# Substitutions in an antibody Fv directed at a Streptomyces phosphopantetheinyl transferase

The target is a Streptomyces protein of the 4'-phosphopantetheinyl transferase family. Its site combines a glycine-containing loop, which offers backbone groups and aliphatic side chains, with neighbouring helices bearing both nonpolar and acidic residues.

Target sequence: PRPPPHGRPALRTPGVGTPGVHFSLSHSGGLVLVALAGAPVGVDVEGLATAQAVLSARSALHVAERDELTLLPAHERPAAFTRAWVRKEAYLKGLGTGLVRDPALDYVGTGPLPVAPAPDWTLRDVLVPAGYAAAVALRSA

Starting Fv: VH: QVQLVQSGAEVKKPGSSVKVSCKASGYTVSEFTMHWVRQAPGQGLEWIGYIIPYDGEREYNQKFKDKATITADESTNTAYMELSSLRSEDTAVYYCARKEHSRDYWGQGTLVTVSS VL: DIQMTQSPSTLSASVGDRVTITCSASSSGVRLHWYQQKPGKAPKLLIYTIFFLQSGVPARFSGSGSGTEFTLTISSLQPDDFATYYCHQVRDGMVTFGQGTKVEVK

Predicted starting complex, target first:
């Protein structure tokens, strides 16, 4: 028997039928991000990955994101990877699926503008000091 | 503050069952995946299964597929793991955990002792 | 059905030593995490996704690896570091722990 796929596109989002205040917390280095919202929200911040880390963790990216990295000069890949990574983590925190949903399932993009993986979510980069990347995901109506 | 508080230690006879509770505070239990893990005395960590948010889909380690039942009750904000047909080999500390890619929250553990 | 094999099972070391623990996966493509556990306590996440250090974890800890071979390194062992260490992964919805490596006083 095969395990059921986790993080199916049709999964109910964390905010459906859950009134009240939602929050998410992330910290890296000396930075802390807190997000508060009336709907499910996730936030993530990380320091830039090393080139070796990018190679080790390529399997965490959507196939289209892997292709995007391949087209970049090698020195630009750590920043692009880290942007995609924090976007995925923010979204997964918002969904609440955590570790069991494969981040490779959701396309969020490695470029300067994030792409929301589902129409009922907003995904935005958060401005942070050089050497870091951050993102926030919020469920919308 | 996210906290997971588990029920107290239990002593059980072989053949009986046990239901361990894990009460969540600081978040709604049905919003995030909850894992159950056990550790026999002097042994390593062993994954039992998890329940995912909203639709309540469960996954189990094949070893526990016919032995463990994981549930959650949103009205009490509590997750449960029940083991049936207990044997002495089921003596262990049982943990609930909310596991994310970048952080974890763990209960304090519940010792279940199975002895005749 | 991914097996995770840790080496060594037990390691005797002194404060100040460089400690290296390895974890081998039965297939590639895993995203590996490292946990520390002290007696009577729940496991504590140290490193997630091979190399990211959890907040509050000292910089002497590091993770590396790719493919099927992964390493946890403690650059200069401190008294607080005597503990059991586990590698851990989730793939295809299935969760696996390594068998553990106990780091104990020489």
């Amino acid at each position: 028997p095969r395990p059921p796929p986790h993080g199916r596109p049709a999964l109910r989002t964390p905010g459906v039928g859950t009134p009240g205040v939602h929050f998410s917390l992330s910290h890296s280095g000396g930075l802390v991000l807190v997000a508060l919202a009336g709907a499910p929200v996730g936030v993530d911040v990380e320091g830039l990955a090393t080139a070796q880390a990018v190679l080790s963790a390529r399997s965490a990216l959507h196939v289209a994101e892997r292709d995007e990295l391949t087209l970049l000069p090698a020195h630009e890949r750590p920043a692009a990877f880290t942007r995609a990574w924090v976007r995925k983590e923010a979204y997964l925190k918002g969904l609440g699926t955590g570790l069991v949903r494969d981040p490779a399932l959701d396309y969020v993009g490695t470029g300067p503008l994030p792409v929301a993986p589902a129409p009922d979510w907003t995904l935005r980069d958060v401005l942070v000091p050089a050497g870091y990347a951050a993102a926030v995901a919020l469920r919308s109506a | 503050q996210v906290q997971l508080v588990q029920s107290g230690a239990e002593v059980k006879k072989p053949g009986s069952s046990v239901k361990v509770s894990c009460k969540a505070s600081g978040y709604t239990v049905s919003e995030f995946t909850m894992h159950w893990v056990r550790q026999a005395p002097g042994q390593g960590l062993e994954w039992i299964g998890y329940i995912i948010p909203y639709d309540g889909e469960r996954e189990y380690n094949q070893k526990f597929k016919d032995k463990a039942t994981i549930t959650a009750d949103e009205s009490t904000n509590t997750a449960y793991m029940e083991l049936s047909s207990l044997r002495s080999e089921d003596t262990a500390v049982y943990y609930c955990a909310r596991k994310e890619h970048s952080r974890d929250y763990w209960g304090q553990g519940t010792l279940v002792t199975v002895s005749s | 059905d991914i097996q995770m094999t840790q080496s060594p099972s037990t390691l005797s070391a002194s404060v100040g030593d460089r400690v290296t623990i390895t974890c081998s996966a039965s297939s590639s493509g895993v995203r590996l995490h490292w946990y520390q556990q002290k007696p009577g306590k729940a496991p504590k996440l140290l490193i997630y996704t091979i190399f990211f250090l959890q907040s509050g974890v000292p910089a002497r800890f590091s993770g590396s690896g790719s493919g099927t071979e992964f390493t946890l390194t403690i650059s200069s062992l401190q008294p607080d570091d005597f503990a059991t260490y586990y590698c851990h992964q989730v793939r295809d919805g299935m969760v696996t722990f390594g068998q553990g490596t106990k780091v104990e006083v020489k």

All structures and binding outcomes here are computed, and none has been tested experimentally. H: and L: mark the antibody's heavy and light chains, target residues have no prefix, and numbering is sequential along each chain.

In the starting model, the heavy chain follows the target loop: H:Thr33 and H:Lys99 form backbone hydrogen bonds with Gly96 and Leu99, respectively, and H:Tyr50 rests on Val100. The light chain covers the helices, with L:Phe51 against Ala53 and Ala57 and L:Phe52 against Trp85. Each step is compared with its parent, the best design so far.

## Step 1: H:H35L and L:F52N

The pair H:H35L and L:F52N is computed to be unfavorable, and the parent stands. In the parent, H:His35 only grazes Val100, whereas L:Phe52 lies against Trp85. A small amide would plausibly cover that indole poorly, but the variant cannot be placed reliably, and neither substitution can be blamed alone.

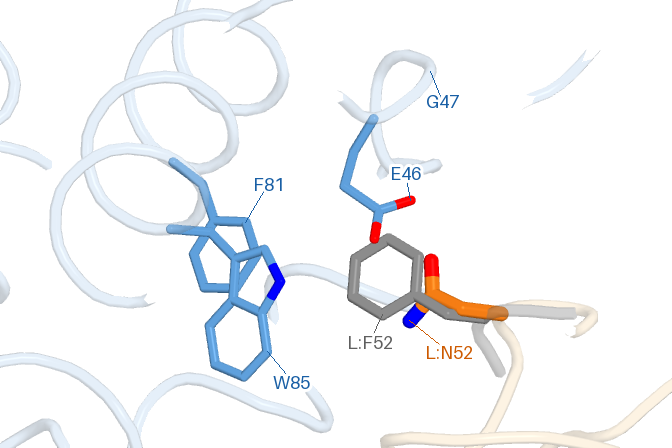
L:F52N overlaid on the parent's pose near Glu46, Phe81 and Trp85, with the old side chain gray, the new one orange and target residues blue. Only one of the repeated predictions is pictured each time, with dashes for its possible hydrogen bonds; a bond that most other predictions lack is treated as absent in the text.

## Step 2: H:F32H, H:T33V, H:H101R and L:V30N

With H:F32H, H:T33V, H:H101R and L:V30N, computed binding goes up, and all four are carried forward. H:Arg101 forms a salt bridge with Glu89, which the histidine merely touched, and reaches Leu92 while keeping the hydrogen bond to the Gly98 backbone. H:His32 and H:Val33 preserve the Gly96 contacts, and L:Asn30 brushes Ser59. The new charge pair may outweigh the lost hydrogen bonds to the backbones of Thr97, Leu99 and Arg101, although its contribution is not isolated.

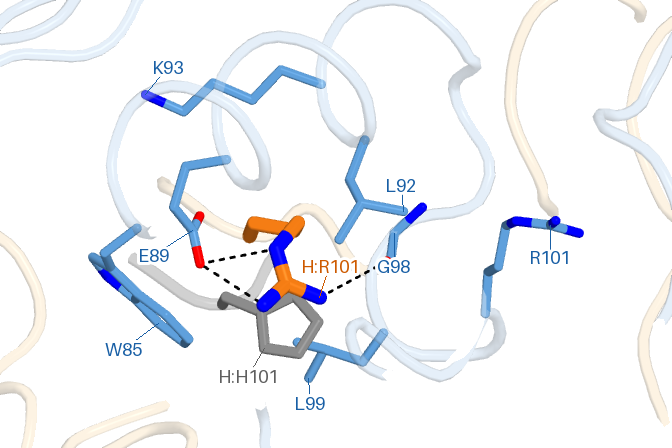
H:H101R with target residues Glu89, Leu92, Gly98 and Leu99.

## Step 3: H:I52F, H:K99L, H:E100D and L:M94I

The variant carrying H:I52F, H:K99L, H:E100D and L:M94I is predicted to bind better and becomes the parent. H:Phe52 lies on Gly96 and Thr97, where isoleucine made no lasting contact; a flat ring suits the backbone that glycine leaves exposed. H:Leu99 restores the backbone hydrogen bond with target Leu99. The pose also shifts, bringing H:Glu31 to His22 and H:Tyr54 to Arg139. H:Asp100 remains marginal and L:Ile94 stays off the target, making them less obvious contributors.

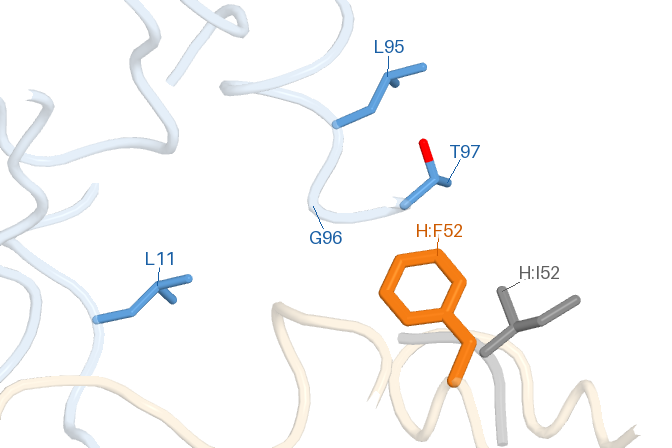
H:I52F beside Leu95, Gly96 and Thr97.

## Step 4: H:E31R, H:H32L, H:L99I and L:H33I

Computed binding goes down with H:E31R, H:H32L, H:L99I and L:H33I, so they are discarded. H:Arg31 adds contact with Thr13 and a hydrogen bond to the Val21 backbone, while H:Leu32 and L:Ile33 keep their predecessors' partners. However, the Fv moves, and H:Ile99 touches Leu99 without the backbone hydrogen bond. Alignment with the loop may matter more than added peripheral contacts.

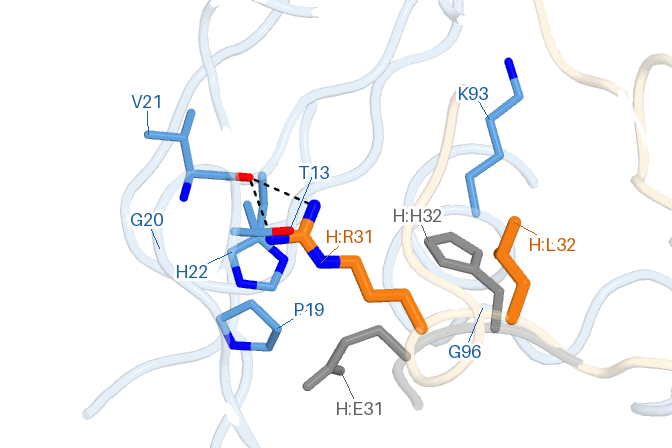
H:E31R and H:H32L with Thr13, Val21, His22 and Gly96.

## Step 5: H:D100E and L:V90A

Combining H:D100E with L:V90A is computed to be unfavorable, leaving the parent in place. Either acid at H:100 only skims the loop. L:Val90 rests against Val100, whereas alanine gives up that contact and scarcely reaches Leu99; H:Arg101 also loses its packing on Gly98. Thinner coverage of the loop is a likely explanation.

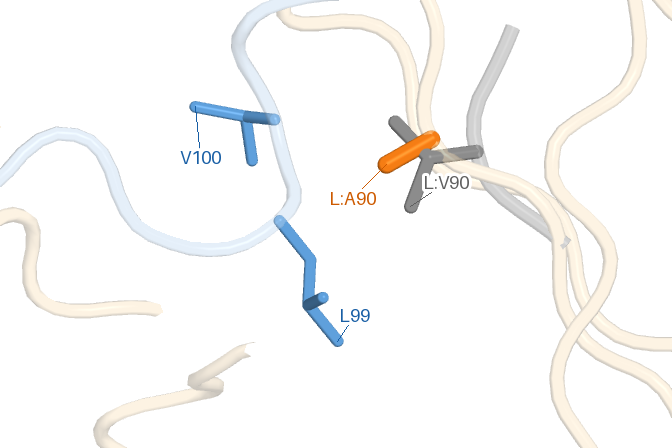
L:V90A beside Leu99 and Val100.

## Step 6: H:V33R, L:R31Y, L:F51R and L:F52Y

The design with H:V33R, L:R31Y, L:F51R and L:F52Y is predicted to bind much worse and is dropped. It has no dependable pose, so only the parent's contacts offer clues. H:Val33 sits against Thr97 and Val100, and L:Phe51 against Ala53, Ser56 and Ala57; neither surface offers arginine a countercharge. The hydrogen bond from L:Arg31 to the Val100 backbone and the packing of L:Phe52 on Trp85 may suffer too.

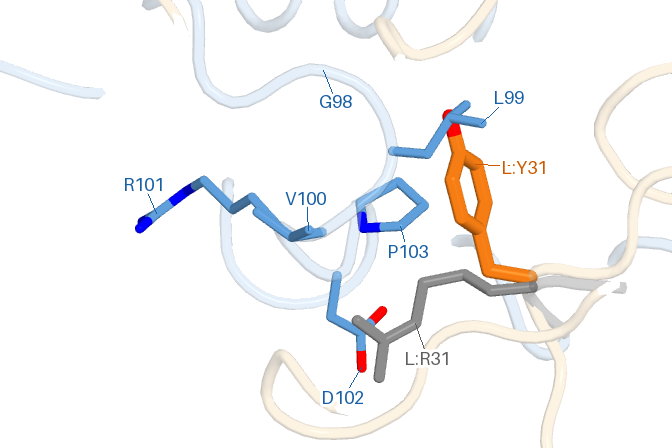
L:R31Y overlaid on the parent's pose near Val100, Asp102 and Pro103.

## Step 7: H:R101H and L:R31W

After H:R101H and L:R31W, computed binding goes down, and the parent keeps both arginines. In a shifted pose, H:His101 makes a hydrogen bond to Glu89 in place of the salt bridge. L:Trp31 meets Ala60 and Pro103 but lacks the bond to the Val100 backbone, and L:Asn30 loses its packing on Ser59 and Ala60. This fits a preference for positive charge near Glu89 and Asp102, without separating the two effects.

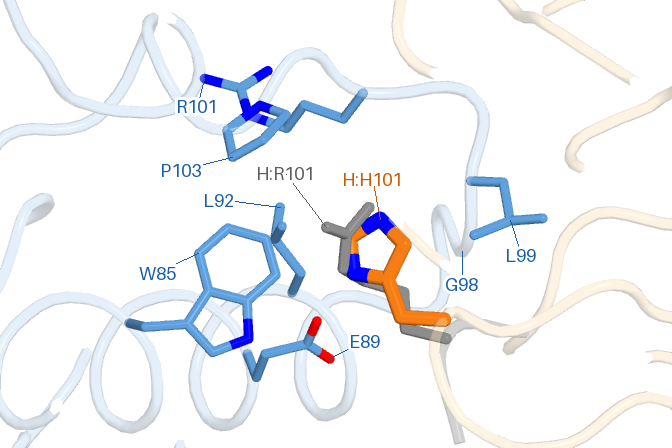
H:R101H with Trp85, Glu89, Leu92 and Leu99.

## Step 8: L:N30L, L:R31D, L:F51Q and L:F52M

The set L:N30L, L:R31D, L:F51Q and L:F52M is computed to be strongly unfavorable and is not kept. No trustworthy placement emerges, so the reasons are conjectural. Leucine cannot reproduce the side-chain hydrogen bond from L:Asn30 to the Ser59 backbone, aspartate would face the like charge of Asp102, and both phenyl rings covering the helices are removed.

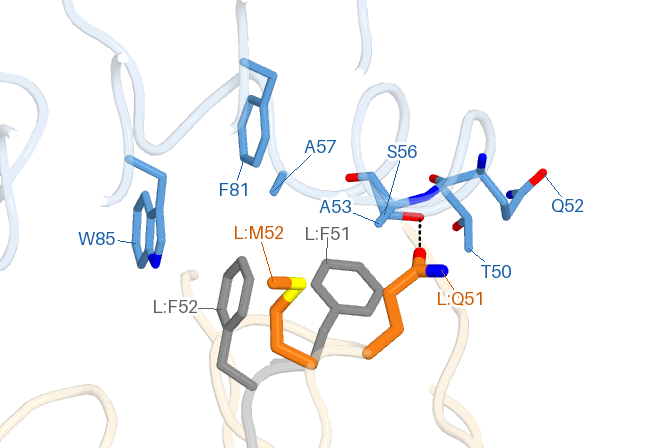
L:F51Q and L:F52M with Ala53, Ser56, Ala57 and Trp85.

## Step 9: H:D100E and L:R31N

With H:D100E and L:R31N, the Fv is predicted to bind worse, and the parent is retained. H:Glu100 again makes only glancing contact. L:Asn31 bonds to the backbone of Leu99 instead of Val100 and no longer covers Pro103. As the pose moves, H:Arg101 loses packing on Gly98, and L:Asn30 on Ala60. Arginine's reach may be missed, but H:D100E, shared with step 5, could also carry a cost.

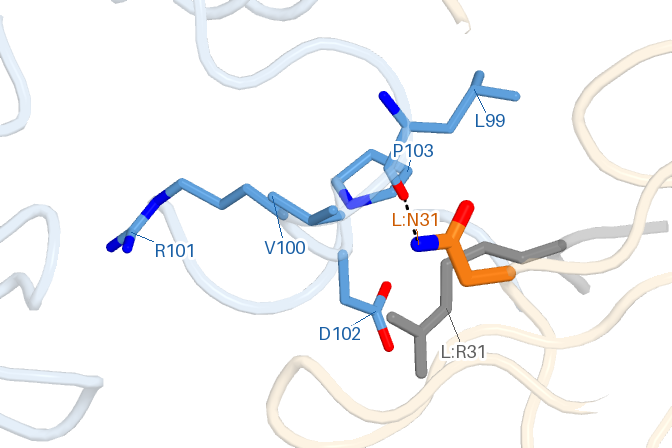
L:R31N near Leu99, Val100, Asp102 and Pro103.

## Step 10: H:G26R, H:V33I, H:F52Y and L:F52I

Computed binding is essentially unchanged by H:G26R, H:V33I, H:F52Y and L:F52I, so the parent stays. H:Ile33 keeps valine's contacts, L:Ile52 still meets Trp85, and H:Arg26 finds no stable partner. H:Tyr52 trades packing on Gly96 for a hydrogen bond to the Leu95 backbone. Gains elsewhere, including L:Tyr48 against Leu99, may balance losses such as the bond from H:Tyr54 to Arg139. An aromatic ring at L:52 appears dispensable in this combination.

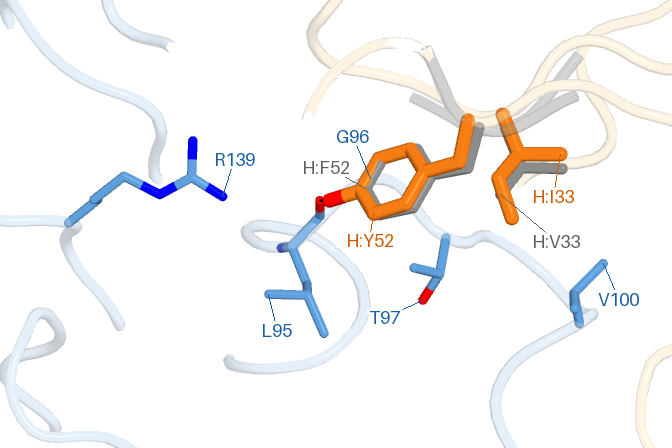
H:V33I and H:F52Y with Leu95, Gly96, Thr97 and Val100.

## Step 11: H:E31D and L:F51V

The substitutions H:E31D and L:F51V are computed to be favorable and pass into the parent. H:Asp31 draws back from His22, and L:Val51 keeps only Ala53 among the ring's former partners. Light-chain packing on Ala60 and Pro103 also recedes. These contacts do not explain the gain, though they suggest that L:51 needs no large side chain.

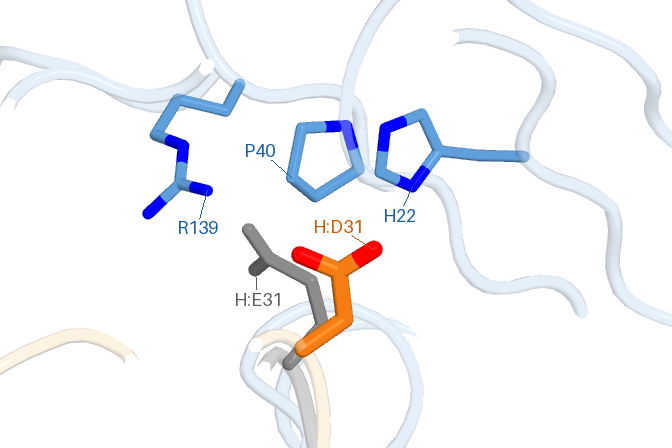
H:E31D near His22, Pro40 and Arg139.

## Step 12: H:Y27S, H:S102F, L:Y48E and L:F52R

Computed binding goes down sharply with H:Y27S, H:S102F, L:Y48E and L:F52R, and none is retained. L:Arg52 forms salt bridges with Asp44, Glu46 and Glu89, but abandons Ala57 and Phe81, while L:Glu48 puts negative charge beside Glu89. H:Phe102 meets Lys93, H:Ser27 has no lasting contact, and H:His32 leaves Gly96. Repulsion, lost nonpolar packing and the cost of burying charges may together overwhelm the new salt bridges.

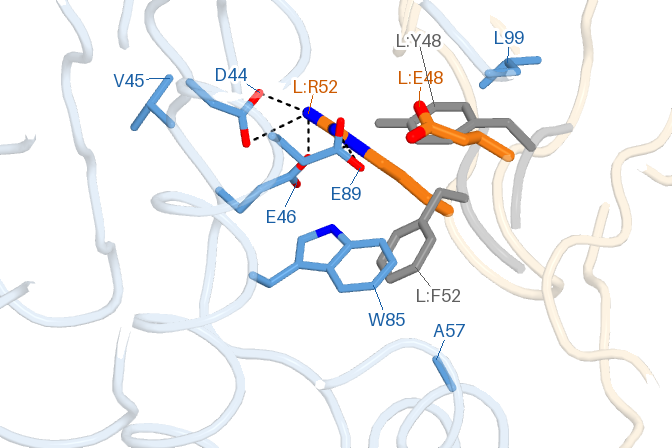
L:F52R and L:Y48E with Asp44, Glu46, Trp85 and Glu89.

## Step 13: L:G29I and L:Q54G

The Fv bearing L:G29I and L:Q54G is predicted to bind better and replaces the parent. Neither position engages the target before or after. Nearby, however, L:Asn30 gains hydrogen bonds to Ser59 and Asp102, and L:Arg31 to the Leu99 backbone, while H:Arg101 loses packing on Leu99. The benefit is probably indirect, since removing or adding glycine changes the shapes a loop can adopt.

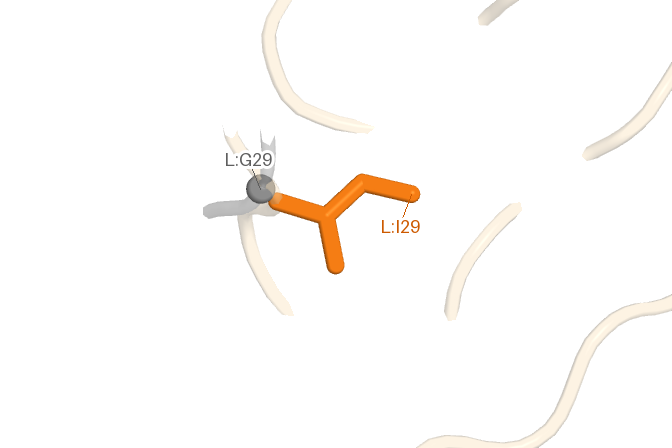
L:G29I, with no target residue close enough to be drawn.

## Step 14: H:L99Q, H:S102R, L:I50V and L:V90I

Together, H:L99Q, H:S102R, L:I50V and L:V90I are computed to be roughly neutral and are not adopted. H:Arg102 gains a salt bridge with Glu46, and L:Ile90 covers Leu99 as well as Val100. Against this, H:Gln99 lacks the backbone bond with Leu99, L:Val50 retreats from Ser56, and L:Arg31 loses its bond to Val100. The changes appear to cancel.

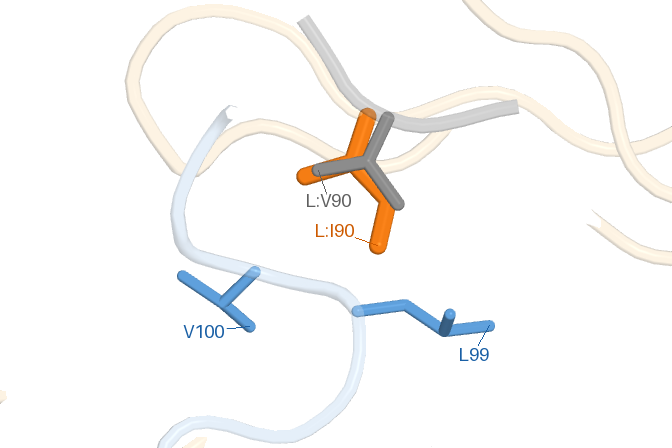
L:V90I beside Leu99 and Val100.

## The resulting design and the target's preferences

The best design is that of step 13, which accumulates the substitutions of steps 2, 3, 11 and 13. It is predicted to bind far better than the starting Fv, with a confidently modelled interface.

Final Fv: VH: QVQLVQSGAEVKKPGSSVKVSCKASGYTVSDHVMHWVRQAPGQGLEWIGYIFPYDGEREYNQKFKDKATITADESTNTAYMELSSLRSEDTAVYYCARLDRSRDYWGQGTLVTVSS VL: DIQMTQSPSTLSASVGDRVTITCSASSSINRLHWYQQKPGKAPKLLIYTIVFLGSGVPARFSGSGSGTEFTLTISSLQPDDFATYYCHQVRDGIVTFGQGTKVEVK

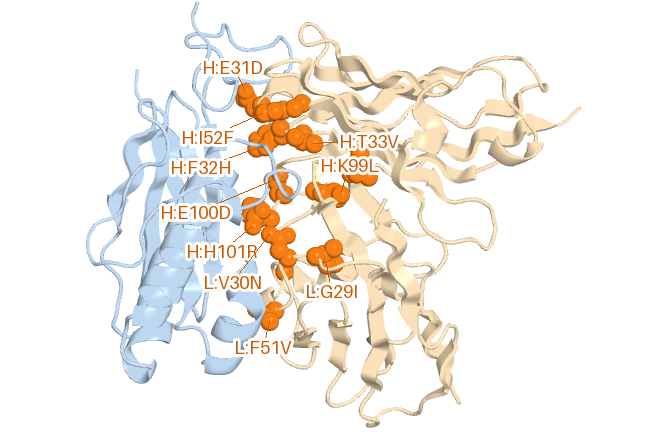
The whole final complex, with the target pale blue, the binder pale orange and side chains that differ from the start as orange spheres.

Because every step combines substitutions, preferences at single positions remain inferences. Along the Gly96–Val100 loop, the predictions favor backbone hydrogen bonds supported by nonpolar packing: valine or isoleucine at H:33, leucine at H:99, aromatic rings at H:50 and H:52, and valine or isoleucine at L:90. They also favor arginine at H:101 for Glu89 and at L:31 for Asp102 and the adjacent backbone, with asparagine at L:30 for Ser59. On the helices, valine suffices at L:51, while phenylalanine or isoleucine at L:52 covers Trp85.

The predictions disfavor combinations that put polar or charged groups on those helical contacts, bring acids near Glu89 or Asp102, replace either key arginine, or shrink L:90. Extra salt bridges bring no computed advantage in the variants that also give up established packing or backbone hydrogen bonds at L:52 or H:99.